Engineer: The target is a thioredoxin from Planctomycetota: MSEENKEVKSMFFSSSHTIEHVTTADFQSRVLQSTKPVLVDFYADWCPPCRMLAPVLQEVAREIDHVEIVKVNVDQEPRLASQYRVSAIPTLILFKDGQPVERITGFLPKQELKQLLAQYE

The starting binder is a nanobody: QVQLVETGGGLVQAGGSLRLSCAASGSLSSIKSMGWFRQAPGKEREFVATISTTINYAYYADSVKGRFTISRDNGKNMVYLQMHSLKPEDTAIYYCAAHKWLNTIDPAEVAYWGQGTQVTVSS

A model of the two together, with the target as the first chain:
Amino acid sequence: MSEENKEVKSMFFSSSHTIEHVTTADFQSRVLQSTKPVLVDFYADWCPPCRMLAPVLQEVAREIDHVEIVKVNVDQEPRLASQYRVSAIPTLILFKDGQPVERITGFLPKQELKQLLAQYE
Amino acid sequence: QVQLVETGGGLVQAGGSLRLSCAASGSLSSIKSMGWFRQAPGKEREFVATISTTINYAYYADSVKGRFTISRDNGKNMVYLQMHSLKPEDTAIYYCAAHKWLNTIDPAEVAYWGQGTQVTVSS
């Protein structure tokens, strides 16, 4: 009973809470035209604070369903980074109804991020 | 409309301390952060510190971390910048800023500016 329940939860976690990459080609449909608010993590692979932020975003994605979380690699998507004036990484931008409504530069701990996102329930 | 009024600037010796205050008034409901920028002669305005008005979060420029502390009193719509271990490089006009984002490091994104207060650090 307990082990079967644990496996089912693990399967849902893997399939339903993975933070997906967004590119310039699909940004409009995945972010700007979303019916849910979308938190976009602008990051790079070489960025130590970005690596610290990644597990925080994974935990929040598991715990909050009213916001979609996605990520954009600024080395692979320089046009998006320029368009949204991303001058330091990580930068988190929350989009609602196609408009930026929150912007955070640098590391944000889990509880502070949850407090911020709760304002958009 | 939001109005921001800075006080507390002045002349101080290197290694000294100073506390800046910013009083905010007007239609504040859309303001999500307040903070400080500074401008030295011949330079562009640069980010110093910001604090959220809605959650418990503050953010600092690397050049001031550990020396400056930003704080707020929401009941009085006040934001403070406590500056310690001041260096001649901190000499600038310090501007209070208010913005609709959690933090604001880009001067072009600032919604409202104060008039500025001069801080001069002598050696």
């Amino acid at each position: 009973m307990s082990e079967e329940n644990k496996e089912v939860k693990s399967m849902f976690f893997s399939s339903s809470h993975t933070i997906e990459h967004v590119t310039t080609a699909d940004f409009q449909s995945r972010v700007l035209q979303s019916t849910k608010p979308v938190l976009v993590d602008f990051y790079a692979d070489w960025c130590p604070p970005c690596r610290m932020l990644a597990p925080v975003l994974q935990e929040v994605a598991r715990e909050i369903d009213h916001v979609e979380i996605v990520k954009v690699n600024v080395d692979q998507e320089p046009r998006l980074a320029s368009q949204y004036r991303v001058s330091a990484i990580p930068t988190l931008i929350l989009f609602k109804d196609g408009q930026p409504v929150e912007r955070i530069t640098g590391f944000l701990p889990k509880q502070e991020l949850k407090q911020l996102l709760a304002q958009y329930e | 409309q939001v109005q921001l009024v800075e006080t507390g600037g002045g002349l101080v010796q290197a290694g000294g301390s100073l506390r800046l205050s910013c009083a905010a008034s007007g239609s504040l409901s859309s303001i999500k952060s307040m903070g400080w920028f500074r401008q030295a002669p011949g330079k562009e305005r640069e980010f110093v510190a910001t604090i959220s008005t809605t959650i418990n979060y503050a953010y600092y420029a690397d050049s001031v971390k550990g020396r400056f502390t930003i704080s707020r009193d929401n009941g009085k719509n006040m934001v403070y910048l406590q500056m310690h271990s001041l260096k001649p490089e901190d000499t600038a006009i310090y501007y209070c800023a208010a913005h609709k984002w959690l933090n604001t490091i880009d001067p072009a994104e600032v919604a409202y500016w104060g008039q500025g207060t001069q801080v001069t650090v002598s050696s």

Where does it sit?

Analyst: Nothing here is measured in a lab; structures and effects alike are computed predictions. Numbering runs sequentially along each chain. CDR3 lies along the target strand from Pro100 to Thr105 and pairs two acidic residues with target Arg85. CDR2 covers target Leu108 and the helix carrying Glu112 to Gln119, while CDR1 reaches target Glu102 and Tyr120.

Engineer: The first trial is Lys100Arg in CDR3, where the lysine grazes target Val101. Does it sacrifice binding strength?

Analyst: No, predicted strength is preserved. Arginine finds no lasting partner, so the position probably contributes little. The starting design stays.

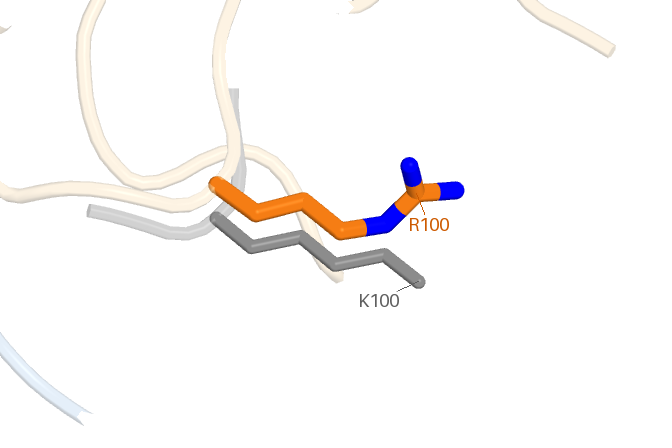
Lys100Arg, with the old side chain gray and the new orange; target residues, blue in other close-ups, are too distant to appear. Each close-up shows one of several predicted models, with close polar atoms joined by dashes; the text counts only contacts that most of the models share.

Engineer: Binder Lys32 makes a salt bridge to target Glu102 and a hydrogen bond to Tyr120, and binder Glu109 pairs with target Arg85. What consequence does Lys32Ile/Glu109His have?

Analyst: Predicted binding becomes far weaker, and the pair is dropped. No reliable pose emerges. Removing the charges behind two salt bridges is a likely cause, though their shares can't be separated.

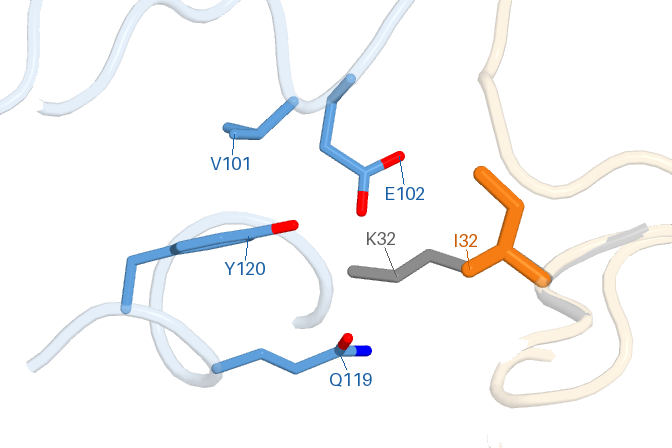
Lys32Ile, laid onto the earlier pose, beside target Glu102, Gln119 and Tyr120.

Engineer: In CDR3, Asn103 hydrogen-bonds to the target backbone at Arg103 and Thr105 and touches Ile104. Binder Ile105 rests on target Thr105. Does Asn103Tyr/Ile105Leu disrupt association?

Analyst: No, modelled association is about the same, so the starting design stays. Tyrosine keeps the Thr105 bond and lies against Ile104 and Thr105, perhaps offsetting the lost Arg103 bond and leucine's lack of contact.

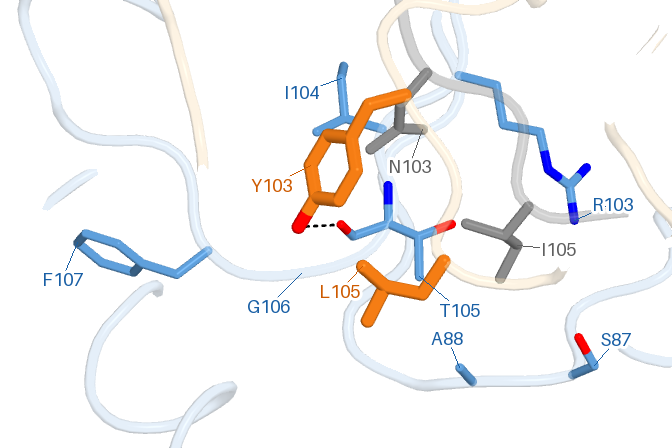
Asn103Tyr/Ile105Leu near target Arg103, Ile104 and Thr105.

Engineer: In CDR2, Ile55 sits against target Glu112, Gln115 and Leu116, while Tyr57 touches target Leu108 and bonds to the Phe107 backbone. What does Ile55Gly/Tyr57Gly do to affinity?

Analyst: It sharply reduces predicted affinity and is discarded. The binder can't be placed with confidence. Glycines probably strip away nonpolar packing and loosen the loop.

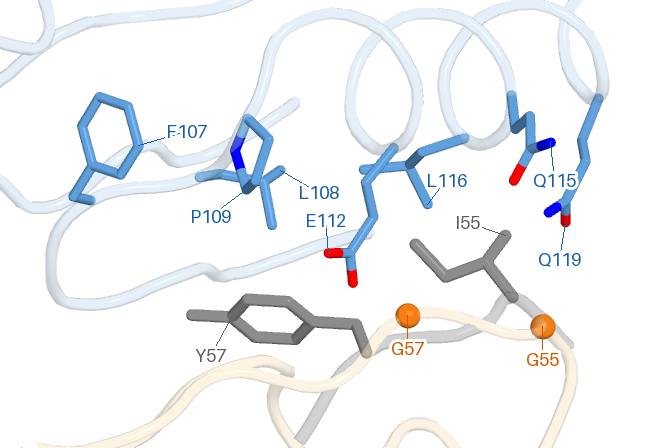
Ile55Gly/Tyr57Gly near target Phe107, Leu108, Glu112 and Leu116.

Engineer: Binder Trp101 spans target Pro100 to Arg103, and binder Asn103 bonds to that same strand. Is Trp101Arg/Asn103Gln bad news for binding?

Analyst: No, predicted binding rises, making this the best design so far. Arginine bonds to the target's Pro100 backbone and touches Val101, while glutamine rests on target Arg103. Binder Lys32, Ile55 and Asn56 gain contacts with target Gln119, Leu108 and Glu112, respectively. That wider adjustment may explain the gain, which can't be assigned to either mutation.

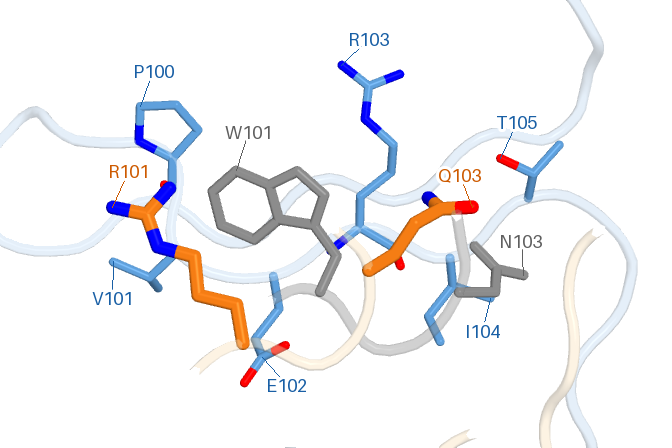
Trp101Arg/Asn103Gln along target Pro100 to Thr105.

Engineer: Binder Ile55 now touches target Leu108, Gln115 and Leu116, and binder Tyr57 meets target Ile104 and the Thr105 backbone. Is Ile55Tyr/Tyr57Asp predicted to be the better binder?

Analyst: No, it is predicted far worse and isn't kept. There is no dependable pose, but tyrosine may crowd the helix, and aspartate would bring a charge against a nonpolar surface.

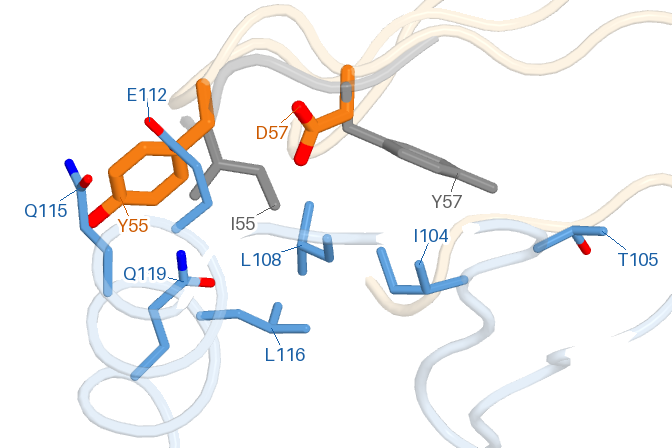
Ile55Tyr/Tyr57Asp, laid onto the earlier pose, near target Ile104, Leu108 and Leu116.

Engineer: Ile55Pro/Leu102Met changes that same isoleucine and a CDR3 leucine, which touches target Ile104 and Leu116 and bonds through its backbone to Glu102. Is strength sacrificed?

Analyst: Yes, predicted strength falls steeply, so both old residues stay. The pose is uncertain. Proline could distort CDR2, and flexible methionine may fit the nonpolar patch less snugly.

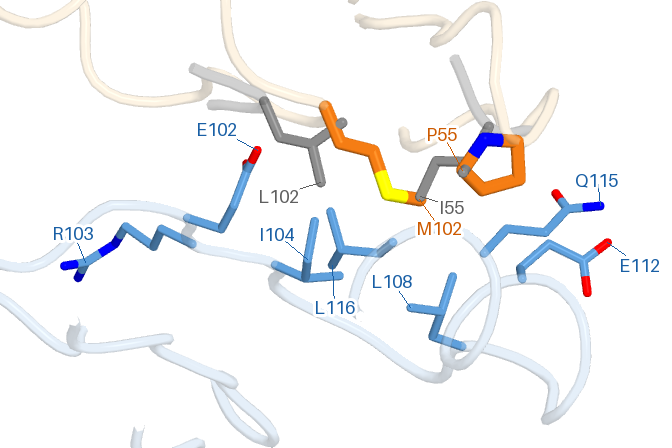
Ile55Pro/Leu102Met near target Ile104, Leu108 and Leu116.

Engineer: Thr54 in CDR2 hydrogen-bonds to target Gln115 and Gln119, and binder Gln103 leans on target Arg103. What follows from Thr54Ser/Gln103Ile?

Analyst: Computed binding becomes much weaker, and the pair is set aside. Without a trustworthy pose, the cause is unclear. Serine keeps the hydroxyl but may hold it less firmly, while isoleucine removes an amide beside the target strand.

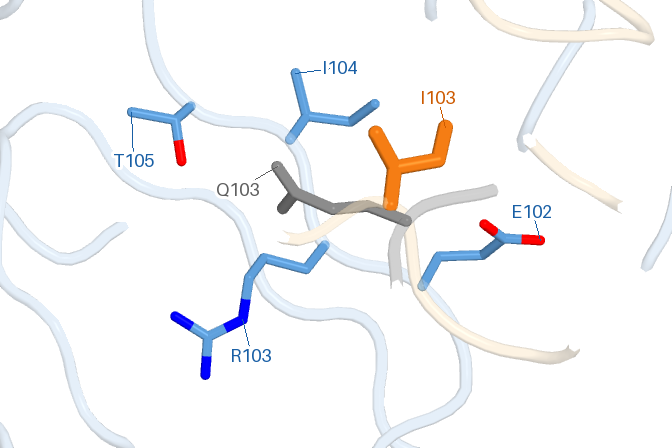
Gln103Ile beside target Glu102 to Thr105.

Engineer: Binder Tyr57 touches target Ile104 and bonds to the backbone of Thr105, which CDR2's Tyr59 also contacts. Does Tyr57Phe/Tyr59Arg disrupt association?

Analyst: Yes, predicted association is badly disrupted, and the tyrosines stay. No convincing placement appears. Phenylalanine lacks the bonding hydroxyl, and arginine trades a ring for a charge; either could be responsible.

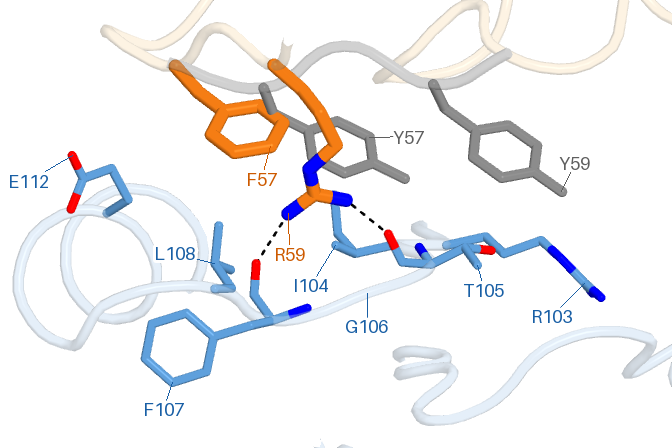
Tyr57Phe/Tyr59Arg near target Ile104, Thr105 and Phe107.

Engineer: Lys100Arg comes up again, with the binder's lysine now lacking any stable contact. What does it do to affinity?

Analyst: It leaves predicted affinity essentially alone. Arginine doesn't engage the target either, which probably explains the tie, and lysine remains.

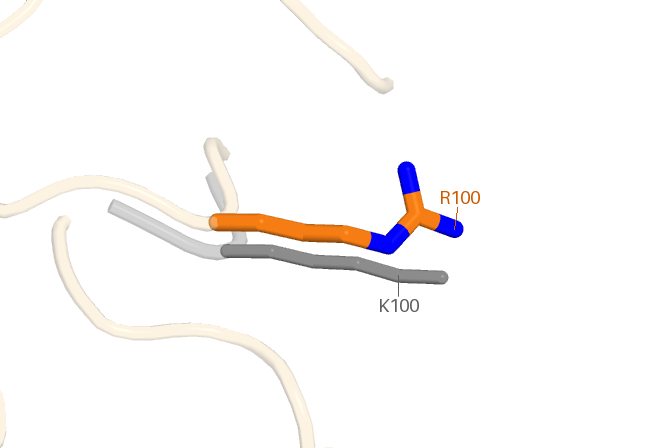
Lys100Arg, with no target residue near enough to draw.

Engineer: His99 in CDR3 has no consistent target contact, while binder Arg101 holds target Pro100 and Val101. Is His99Leu/Arg101Phe bad news?

Analyst: No, modelled binding rises, and this becomes the best design so far. Phenylalanine lies against target Arg103, and leucine has no regular partner. The pose shifts: binder Tyr57 gains target Pro109 and Glu112, and binder Lys32 bonds to the target's Val101 backbone, while bonds to target Gln119 and Tyr120 disappear. The new seating may help, but the contacts don't single out either mutation.

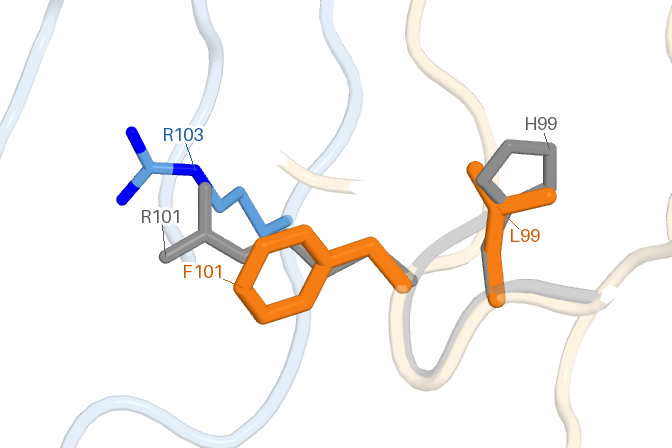
His99Leu/Arg101Phe near target Arg103, with the old binder laid onto the new pose.

Engineer: Binder Tyr59 now covers target Gly106 and Phe107, bonding to the latter's backbone. Binder Ile105 touches target Ala88 and Thr105. Is Tyr59Gln/Ile105Thr predicted to bind better?

Analyst: No, it is predicted far worse and is dropped. Glutamine only brushes target Thr105, and threonine loses steady contact. Smaller polar side chains apparently give up more packing than gains elsewhere repay.

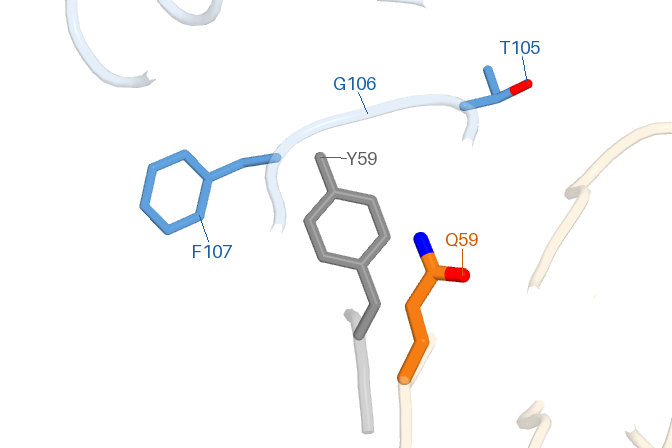
Tyr59Gln beside target Thr105, Gly106 and Phe107.

Engineer: Binder Phe101 touches only target Arg103. Does Phe101Trp sacrifice strength?

Analyst: No, predicted strength improves, giving a new best design so far. Tryptophan stretches across target Pro100 to Arg103. The binder's Leu102 backbone bonds to target Glu102, and binder Glu109 pairs with target Arg85. This lone mutation earns the credit, probably because the larger ring covers more of the strand.

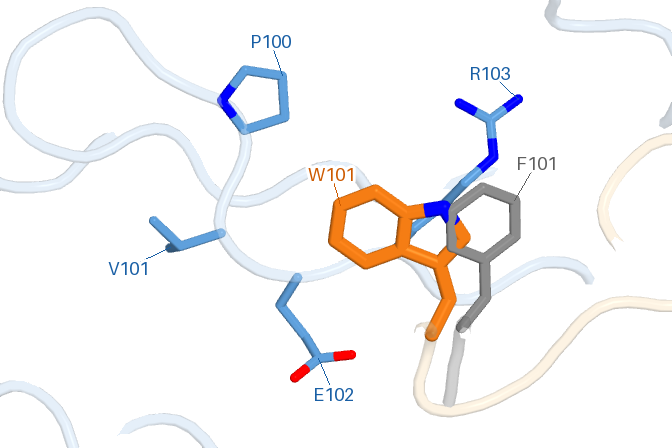
Phe101Trp against target Pro100, Val101, Glu102 and Arg103.

Engineer: Binder Lys32 pairs with target Glu102 and bonds to the Val101 backbone. Binder Glu109 forms salt bridges with target Arg85 and Arg103. What consequence does Lys32Arg/Glu109Asp have?

Analyst: Predicted binding becomes stronger, and both carry forward. Arginine keeps the Glu102 bridge and reaches target Gln119 instead of Val101, while aspartate keeps only Arg85. The preserved charges may be better positioned, but contacts are also lost elsewhere, so the gain isn't fully explained.

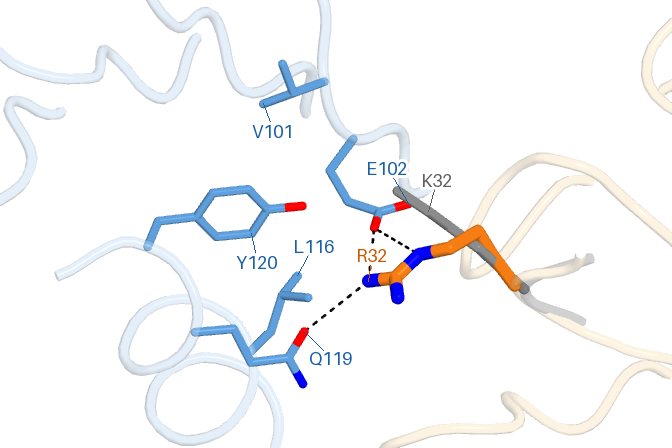
Lys32Arg near target Val101, Glu102 and Gln119.

Engineer: Binder Trp101 covers target Pro100 to Arg103. Binder Leu102 touches target Glu102, Ile104 and Leu116, with backbone bonds to the strand. Does Trp101Pro/Leu102Tyr disrupt association?

Analyst: Yes, modelled association suffers greatly, and the pair is discarded. Proline makes no lasting contact. Tyrosine touches Glu102 and Leu116 but loses Ile104 and the backbone bonds, and binder Gln103 loses bonds to target Thr105 and Phe107. CDR3 probably no longer lines up with the strand.

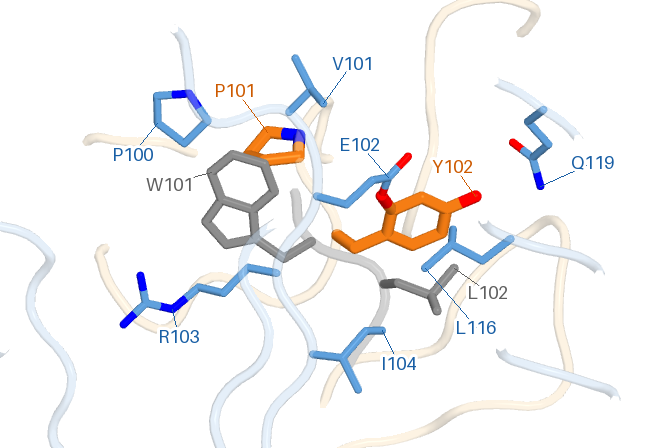
Trp101Pro/Leu102Tyr near target Pro100 to Ile104 and Leu116.

Engineer: Which design is best overall?

Analyst: The one carrying Lys32Arg/His99Leu/Asn103Gln/Glu109Asp, which has a confidently modelled interface and is predicted to bind far better than the start: QVQLVETGGGLVQAGGSLRLSCAASGSLSSIRSMGWFRQAPGKEREFVATISTTINYAYYADSVKGRFTISRDNGKNMVYLQMHSLKPEDTAIYYCAALKWLQTIDPADVAYWGQGTQVTVSS

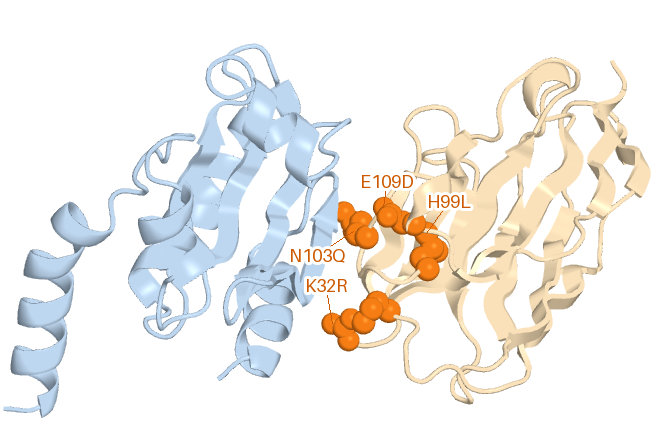
The final complex, with the target pale blue, the binder pale orange and side chains that differ from the start as orange spheres.

Engineer: What does this target want from a binder?

Analyst: The predictions favor a CDR3 that pairs backbone to backbone with the target strand. Binder Trp101 supplies a broad ring, although arginine and phenylalanine also appear there in improved designs. Binder Leu102 covers target Ile104 and Leu116, and binder Gln103 bonds to the target backbone at Arg103, Thr105 and Phe107.

Around that core, they favor nonpolar and aromatic packing from binder Ile55, Tyr57, Tyr59 and Ile105, with binder Thr54 bonding to target Gln119. A positive residue at binder position 32 suits target Glu102, and acids at binder positions 106 and 109 suit target Arg85. Lysine and arginine serve equally at binder position 100.

They disfavor removing the charges at 32 and 109, putting glycine or proline at packing positions, and trading those side chains for polar or charged ones in CDR2. Every large predicted loss comes from a pair of mutations, so these cautions apply most firmly to the combinations.